Q: The target is the ribonuclease VapC from Planctomycetota: MLRRTSAPTRSIWRVSVSMISEPVLIDTGAFAAMFDPRDRYHAVCARQFSELPYGKAYACWPVITEAMYLIRRYPQQQLKLLEGLAAGDFPLLELAESDAIGISDVIAKYHDQEVDLADAALVHLANREGIRNVFTFDRRHFAVYRRHDGQPLRLLPDAI

The starting design is a 64-residue minibinder: MLRRRTDAEVEALTADELSAEIRELADAGELDDAVAEAFLDALRRSGSPATVRNSYRYGDLFLI

Here is the predicted structure of the unmutated complex.
Amino acid sequence: MLRRTSAPTRSIWRVSVSMISEPVLIDTGAFAAMFDPRDRYHAVCARQFSELPYGKAYACWPVITEAMYLIRRYPQQQLKLLEGLAAGDFPLLELAESDAIGISDVIAKYHDQEVDLADAALVHLANREGIRNVFTFDRRHFAVYRRHDGQPLRLLPDAI
Amino acid sequence: MLRRRTDAEVEALTADELSAEIRELADAGELDDAVAEAFLDALRRSGSPATVRNSYRYGDLFLI
């Protein structure tokens, strides 16, 4: 609950629901949590989405393909994910043949973690687009990744 | 199902209007109570157009 005084003073009693203005990359686990009401992160996922920059919360096909697989037992949820894509709720960043080198560089750099294609694509896209924010519940893996300038990604939600 | 709206209608949508609809959907079992609370809490803390748009657009995808 917001710890606000009854008066709308210039109060410091702000419970943060802070709108994120910078672009965000959405990880597979966020989609899986969104479309599975039994996922332990389902409600946390909803809260994070309320803060995302609509129109700048991006996905990519490797992530979508993996999410579709993870929710394959729920065909109606698969349809909802695709309807969200078609509506522009998750604009896609495209990958072409020229991106294969950047993706392979990520896989090679993190070979000891057995980075999958979806994670590698996201790290590559973060570098290509200059995007710092990733929406993920896989903090252990994503905390290790670095952008090409050596800086870590900002993991959303900020705390689990 | 959240009531369908054009982009212009979403821009005019208020936090109070959307909150009432979300409560109705949760009461009807069409939205998980914890999810409804997440969006309602966001709307209570910020009635900004951006928060309303997020809750409307993404909230529909959380419907059971």

How does it sit?

A: The binder's third helix lies against target A43, A46, R47 and S50. Its fourth helix runs from target M19 and Y54 to a largely hydrophobic patch around M34, F35 and F90. All structures and binding outcomes here are predictions, with no measured affinities behind them.

Q: The first mutant changes the binder by F39Y and Y58W. F39 touches target A46 and S50; Y58 touches target F49, Y54, D89 and F90. What happens?

A: The pair is predicted to be harmful. W58 hydrogen-bonds to the backbone of target F49 and L52 but leaves D89, and Y39 loses target S50. The larger rings may fit less well.

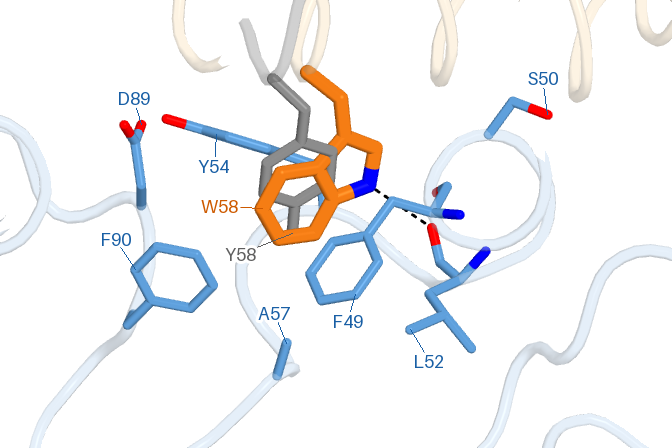
Y58W near target F49, L52 and F90, with the old side chain gray, the new orange and target residues blue. The close-ups each come from a single predicted structure, whose polar contacts are dashed; the text follows the consensus of the predictions, so the two can differ.

Q: What about N54D and L63Q? N54 hydrogen-bonds to the backbone of target F49, S50 and L52, and L63's backbone bonds to target K80.

A: They are predicted to destabilize the complex severely, leaving no reliable pose. Aspartate cannot donate hydrogen bonds to backbone carbonyls as asparagine can, which is one possible cause.

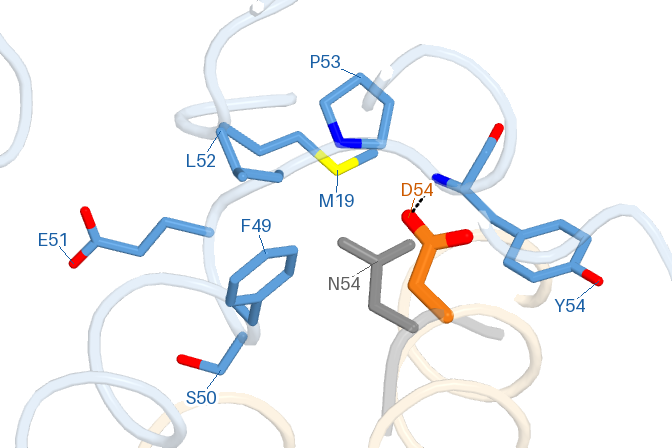
N54D beside target F49, S50 and L52.

Q: And V35L with A50K, where V35 meets target A43 and A50 meets target M19?

A: This mutant is predicted to bind much more weakly, and its placement is uncertain. Either longer side chain might crowd a close contact.

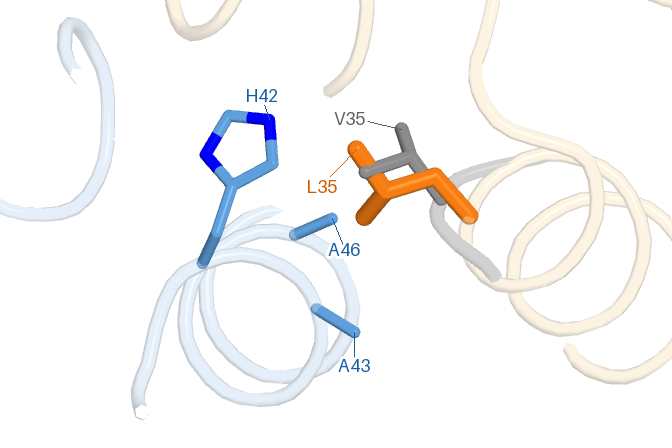
V35L overlaid on the earlier pose, near target H42, A43 and A46.

Q: R57 rests on target Y54, and I64 grazes target K80. How do R57M and I64D fare?

A: They are predicted to be strongly deleterious. No dependable pose emerges, and the old contacts offer little explanation.

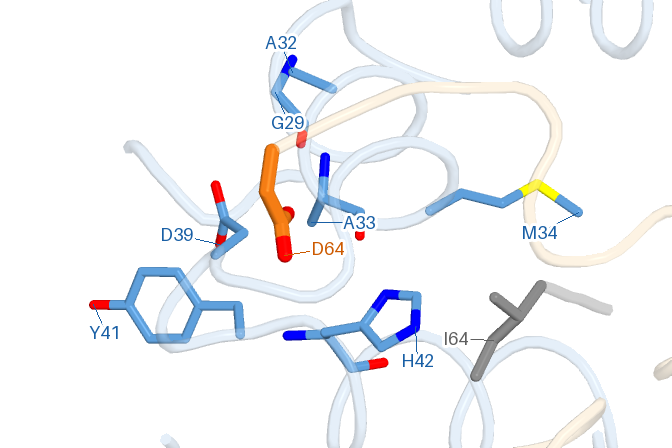
I64D superimposed on the earlier pose, with target M34, D39 and H42.

Q: Suppose R57M comes instead with D41F, at a position with no steady target contact?

A: That is predicted to destabilize the complex. F41 reaches target R47 and M57 keeps target Y54, but binder Y58 loses target D89 and binder L61 loses target M34. Those losses may outweigh the gain.

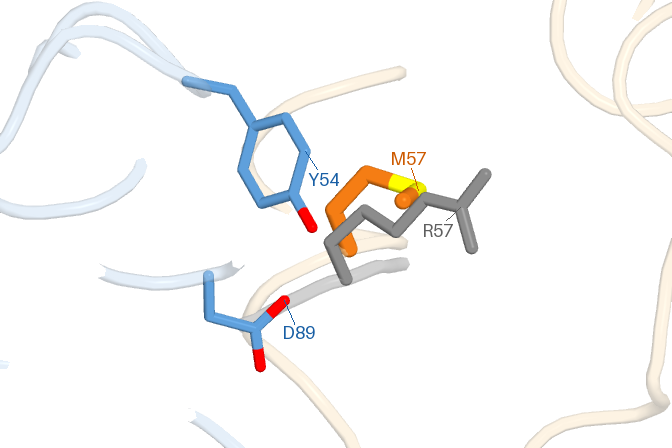
R57M with target Y54 and D89.

Q: Next come A42F and R45W. A42 brushes target V17 and S50, while R45 leans on V17.

A: The combination is predicted to be very harmful, with no convincing placement. Perhaps this edge lacks room for the large rings.

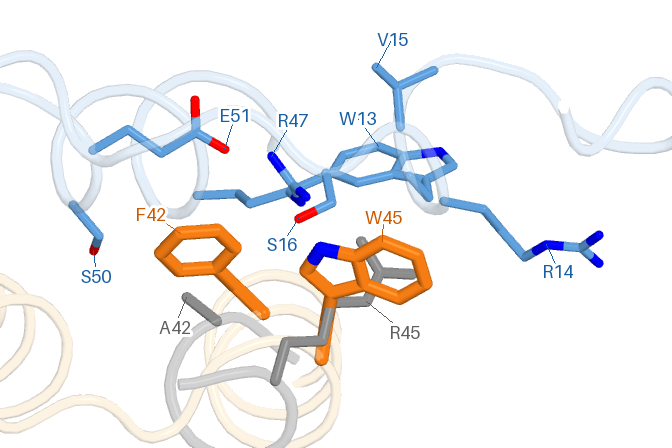
R45W and A42F near target S16, R47 and S50.

Q: What of R45F, R57H, L61Q and F62L? Besides the arginines' contacts with target V17 and Y54, L61 touches target M34, F35, G84, D89 and F90, and F62 touches target M34, H42, C45 and A46.

A: Much weaker binding is predicted, and the pose is unresolved. A polar residue at 61 and a smaller one at 62 could undermine hydrophobic packing, though no mutation is isolated.

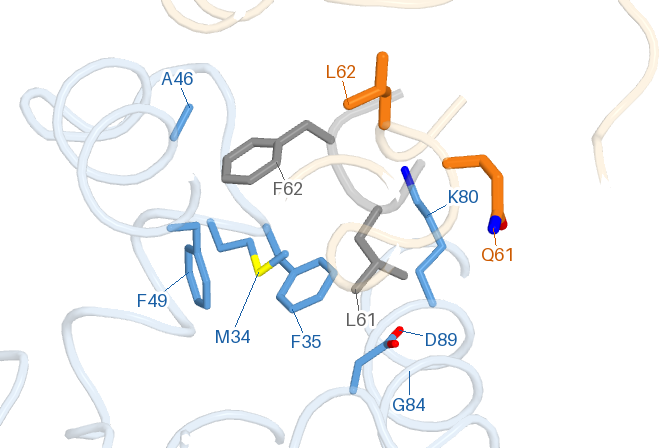
L61Q and F62L placed on the earlier pose, by target M34, F35 and A46.

Q: How about F39L and R45N, replacing the residues against target A46, S50 and V17?

A: They are predicted to be neutral, so the starting design remains the incumbent, the best so far. L39 keeps target A46, N45 only skims the target, and binder A42 gains target R47. Neither original side chain seems essential here.

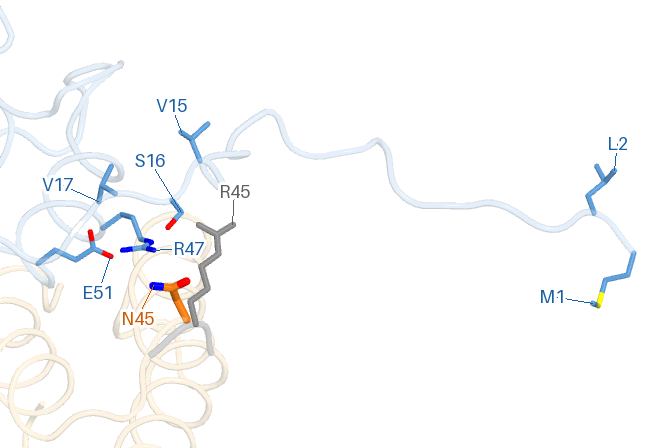
R45N near target S16, V17 and R47.

Q: And F39Q with R53F? F39 covers target A46 and S50, and R53 lies on target Y54.

A: These are predicted to destabilize the complex greatly, with no trustworthy pose. Since leucine is tolerated at 39, glutamine may be too polar, but R53F could equally be responsible.

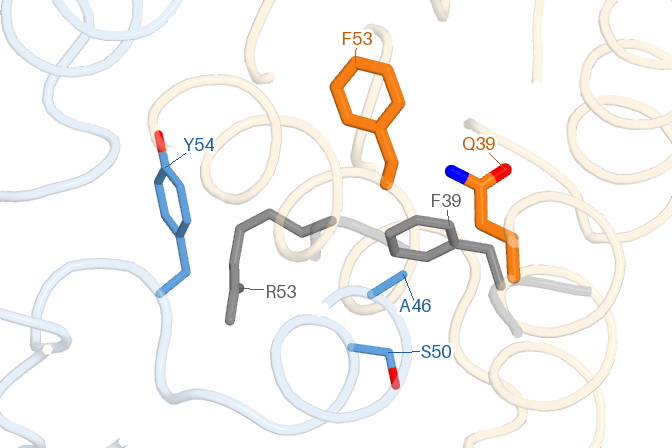
F39Q and R53F overlaid on the earlier pose, with target A46, S50 and Y54.

Q: What do T51V and N54R do? T51 hardly reaches target M19, and N54 bonds to the target backbone at F49, S50 and L52.

A: This mutant is predicted to bind more tightly and becomes the incumbent. The pose shifts: R54 keeps the backbone bonds to target S50 and L52 and lies against target F49 and Y54, while V51 has no steady contact. Arginine's combination of hydrogen-bond donors and a long stem may suit this spot.

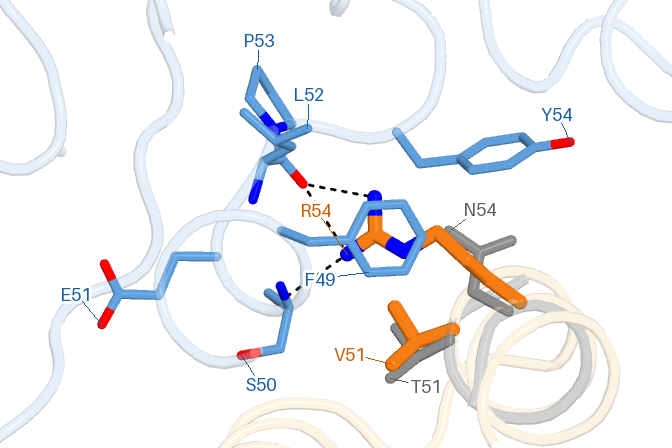
N54R and T51V near target F49, S50, L52 and Y54, with the old binder laid onto the new pose.

Q: In this incumbent, D41 forms a salt bridge with target R47, and R54 holds target F49, S50, L52 and Y54. What about D41F and R54N?

A: The pair is predicted to be strongly deleterious. The pose moves, F41 merely rests on target R47, and N54 keeps the backbone bonds but loses the aromatic neighbors. Losing the salt bridge plausibly contributes.

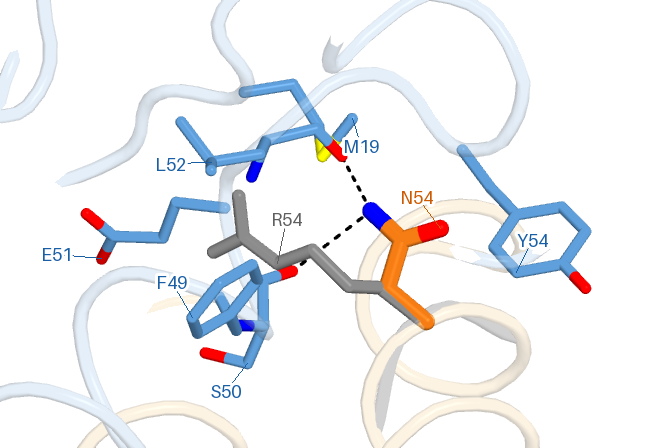
R54N near target S50 and L52, with the old binder superimposed on the new pose.

Q: And R57H with D60K? R57 now bonds to target K80 through the backbone and pairs with target D89; D60 just grazes K80.

A: They are predicted to stabilize the complex, and both are carried forward. In a shifted pose, H57 sits on target Y54 and K60 takes over the salt bridge to target D89. A positive charge at 60 probably suits that acidic neighbor better.

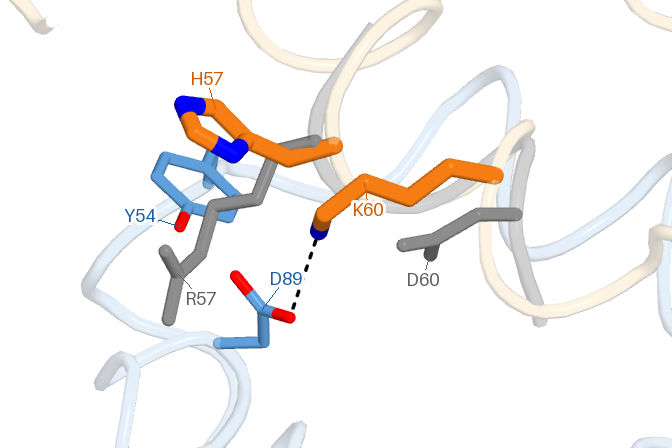
R57H and D60K with target Y54 and D89, the old binder overlaid on the new pose.

Q: What follows from R54V and L63K? R54 bonds to the backbone of target S50 and L52, and L63 to target K80.

A: Binding is predicted to be far weaker, with no settled pose. Valine's side chain cannot hydrogen-bond, and lysine might repel target K80; either could matter.

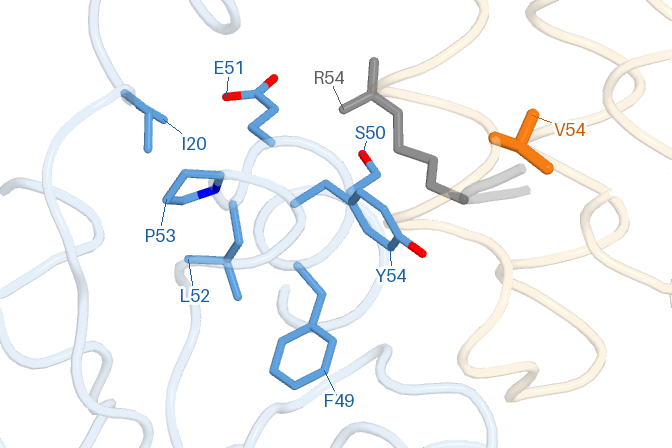
R54V beside target S50, L52 and Y54.

Q: Consider A38T, K60R, F62V and L63E. A38 touches target A46 and R47, K60 target D89, F62 the target pocket around M34 and F49, and L63 target K80.

A: Together they are predicted to be very harmful, and the binder cannot be placed reliably. Valine may underfill the pocket, but the other mutations cloud that reading.

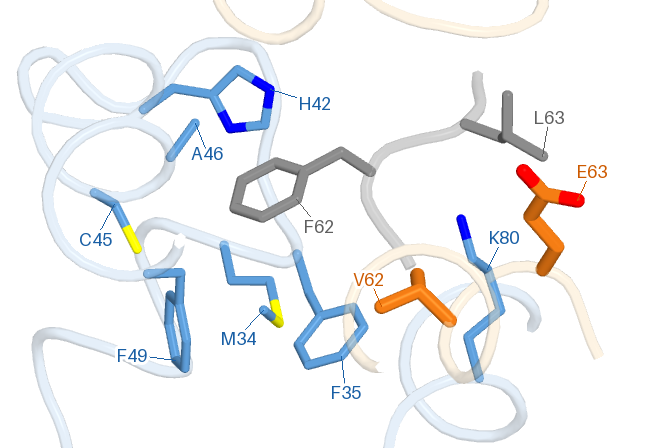
F62V and L63E laid onto the earlier pose, near target M34, F49 and K80.

Q: And R45K, R53P, K60R and F62P? R45 now pairs with target E51, R53 touches target Y54, and K60 and F62 sit as before.

A: These are predicted to destabilize the complex severely, leaving its geometry in doubt. Prolines at 53 and 62 probably disrupt the binder's fourth helix.

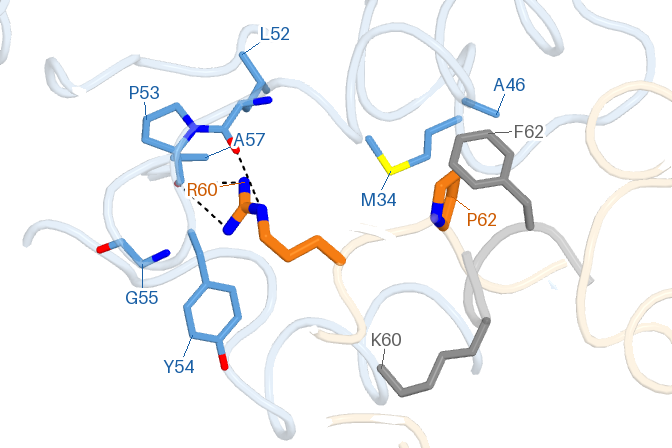
F62P and K60R with target M34, A46 and Y54.

Q: What about F39L with L61P? F39 meets target A46 and S50; L61 meets target M34, F35, D89 and F90, and its backbone bonds to target K80.

A: The mutant is predicted to bind much more weakly, without a credible pose. F39L is tolerated in an earlier background, so the helix-breaking proline is the likelier cause.

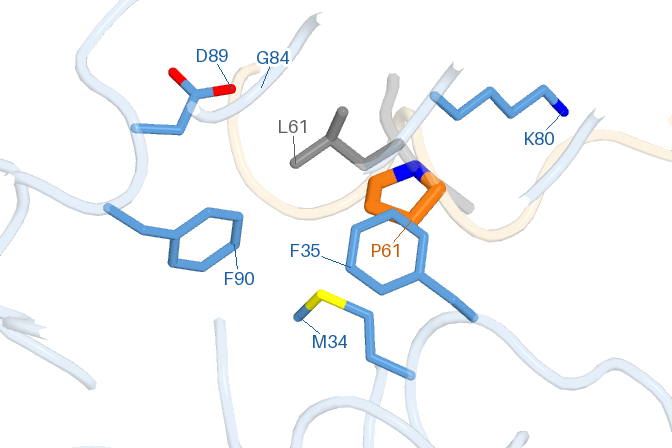
L61P among target M34, F35 and F90.

Q: Now take R45A, R54N, S55T and L61F. R45 pairs with target E51, R54 bonds to target S50 and L52, S55 has no steady contact, and L61 occupies the patch at target M34, F35 and F90.

A: The set is predicted to be beneficial and becomes the incumbent. N54 bonds to the backbone of target S50, L52 and Y54, T55 hydrogen-bonds to S50, and F61 covers the patch plus target G84. A45 gives up the salt bridge. Fuller packing and added hydrogen bonds may compensate, though no single mutation can be credited.

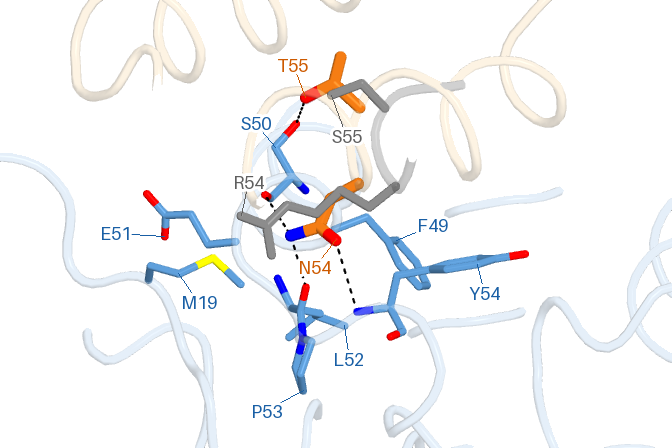
R54N and S55T beside target S50, L52 and Y54.

Q: How do A34S and F61W compare? A34 skims target A43, and F61 covers target M34, F35, G84, D89 and F90.

A: They are predicted to be harmless but no improvement, so the incumbent stays. S34 remains peripheral. W61 keeps the patch and adds target E83 and hydrogen bonds to target K80 and D89, while binder Y58 loses target M34. Gains and losses may cancel.

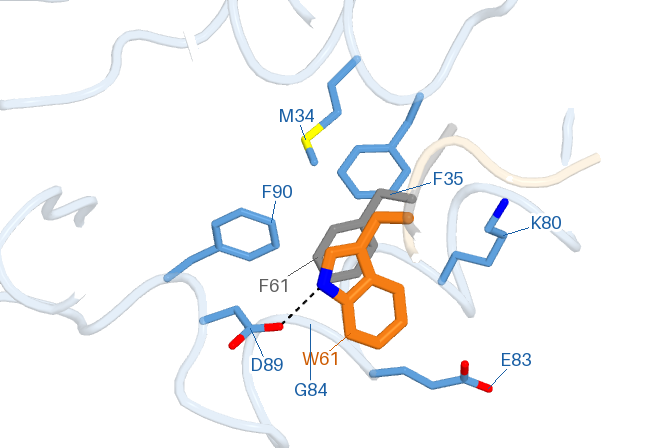
F61W with target M34, F35, E83 and D89.

Q: And V35S with F61Q, replacing the residues on target A43 and that same patch?

A: They are predicted to be strongly deleterious. S35 makes only glancing contact. Q61 hydrogen-bonds to target D89 but loses target G84 and F90, suggesting that polar bonds do not replace hydrophobic coverage.

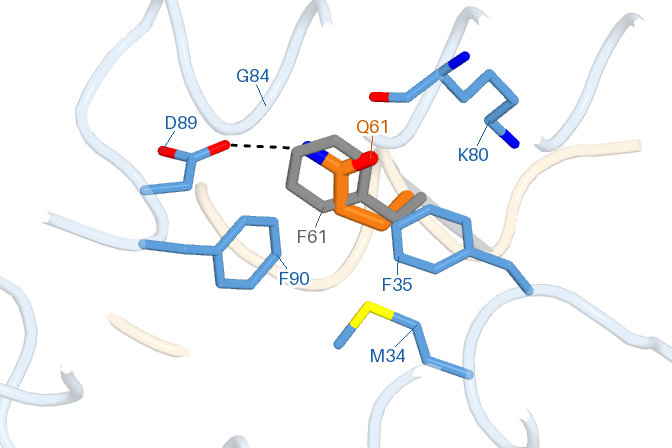
F61Q near target M34, F35, D89 and F90.

Q: Which design is best overall?

A: The incumbent carrying R45A, T51V, S55T, R57H, D60K and L61F, with asparagine restored at 54: MLRRRTDAEVEALTADELSAEIRELADAGELDDAVAEAFLDALRASGSPAVVRNTYHYGKFFLI

It is predicted to bind much more tightly than the start, with a confidently modelled interface.

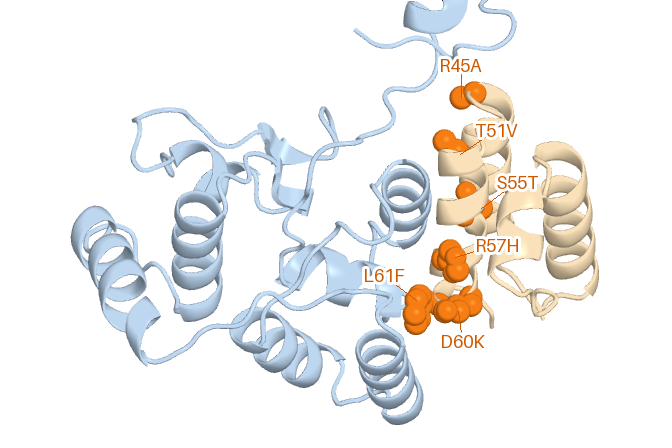
The final complex, target pale blue and binder pale orange, with side chains that differ from the start as orange spheres.

Q: What does this target want from a binder?

A: The predictions favor large hydrophobic side chains on the fourth helix: phenylalanine or tryptophan at binder 61 over target M34, F35 and F90, with binder Y58 and F62 alongside. They favor a hydrogen-bond donor at binder 54, asparagine or arginine depending on context, facing the target backbone at S50 and L52. The best design adds T55 bonding to target S50, H57 on target Y54, and salt bridges from K60 to target D89 and D41 to target R47. Binder positions 35 and 39 appear to suit nonpolar residues, while 45 needs no arginine.

The predictions disfavor prolines in the fourth helix, glutamine at 61, smaller residues at 62, aspartate or valine at 54, and replacing D41 or L63. Since mutations always come in groups, each of these preferences is an inference.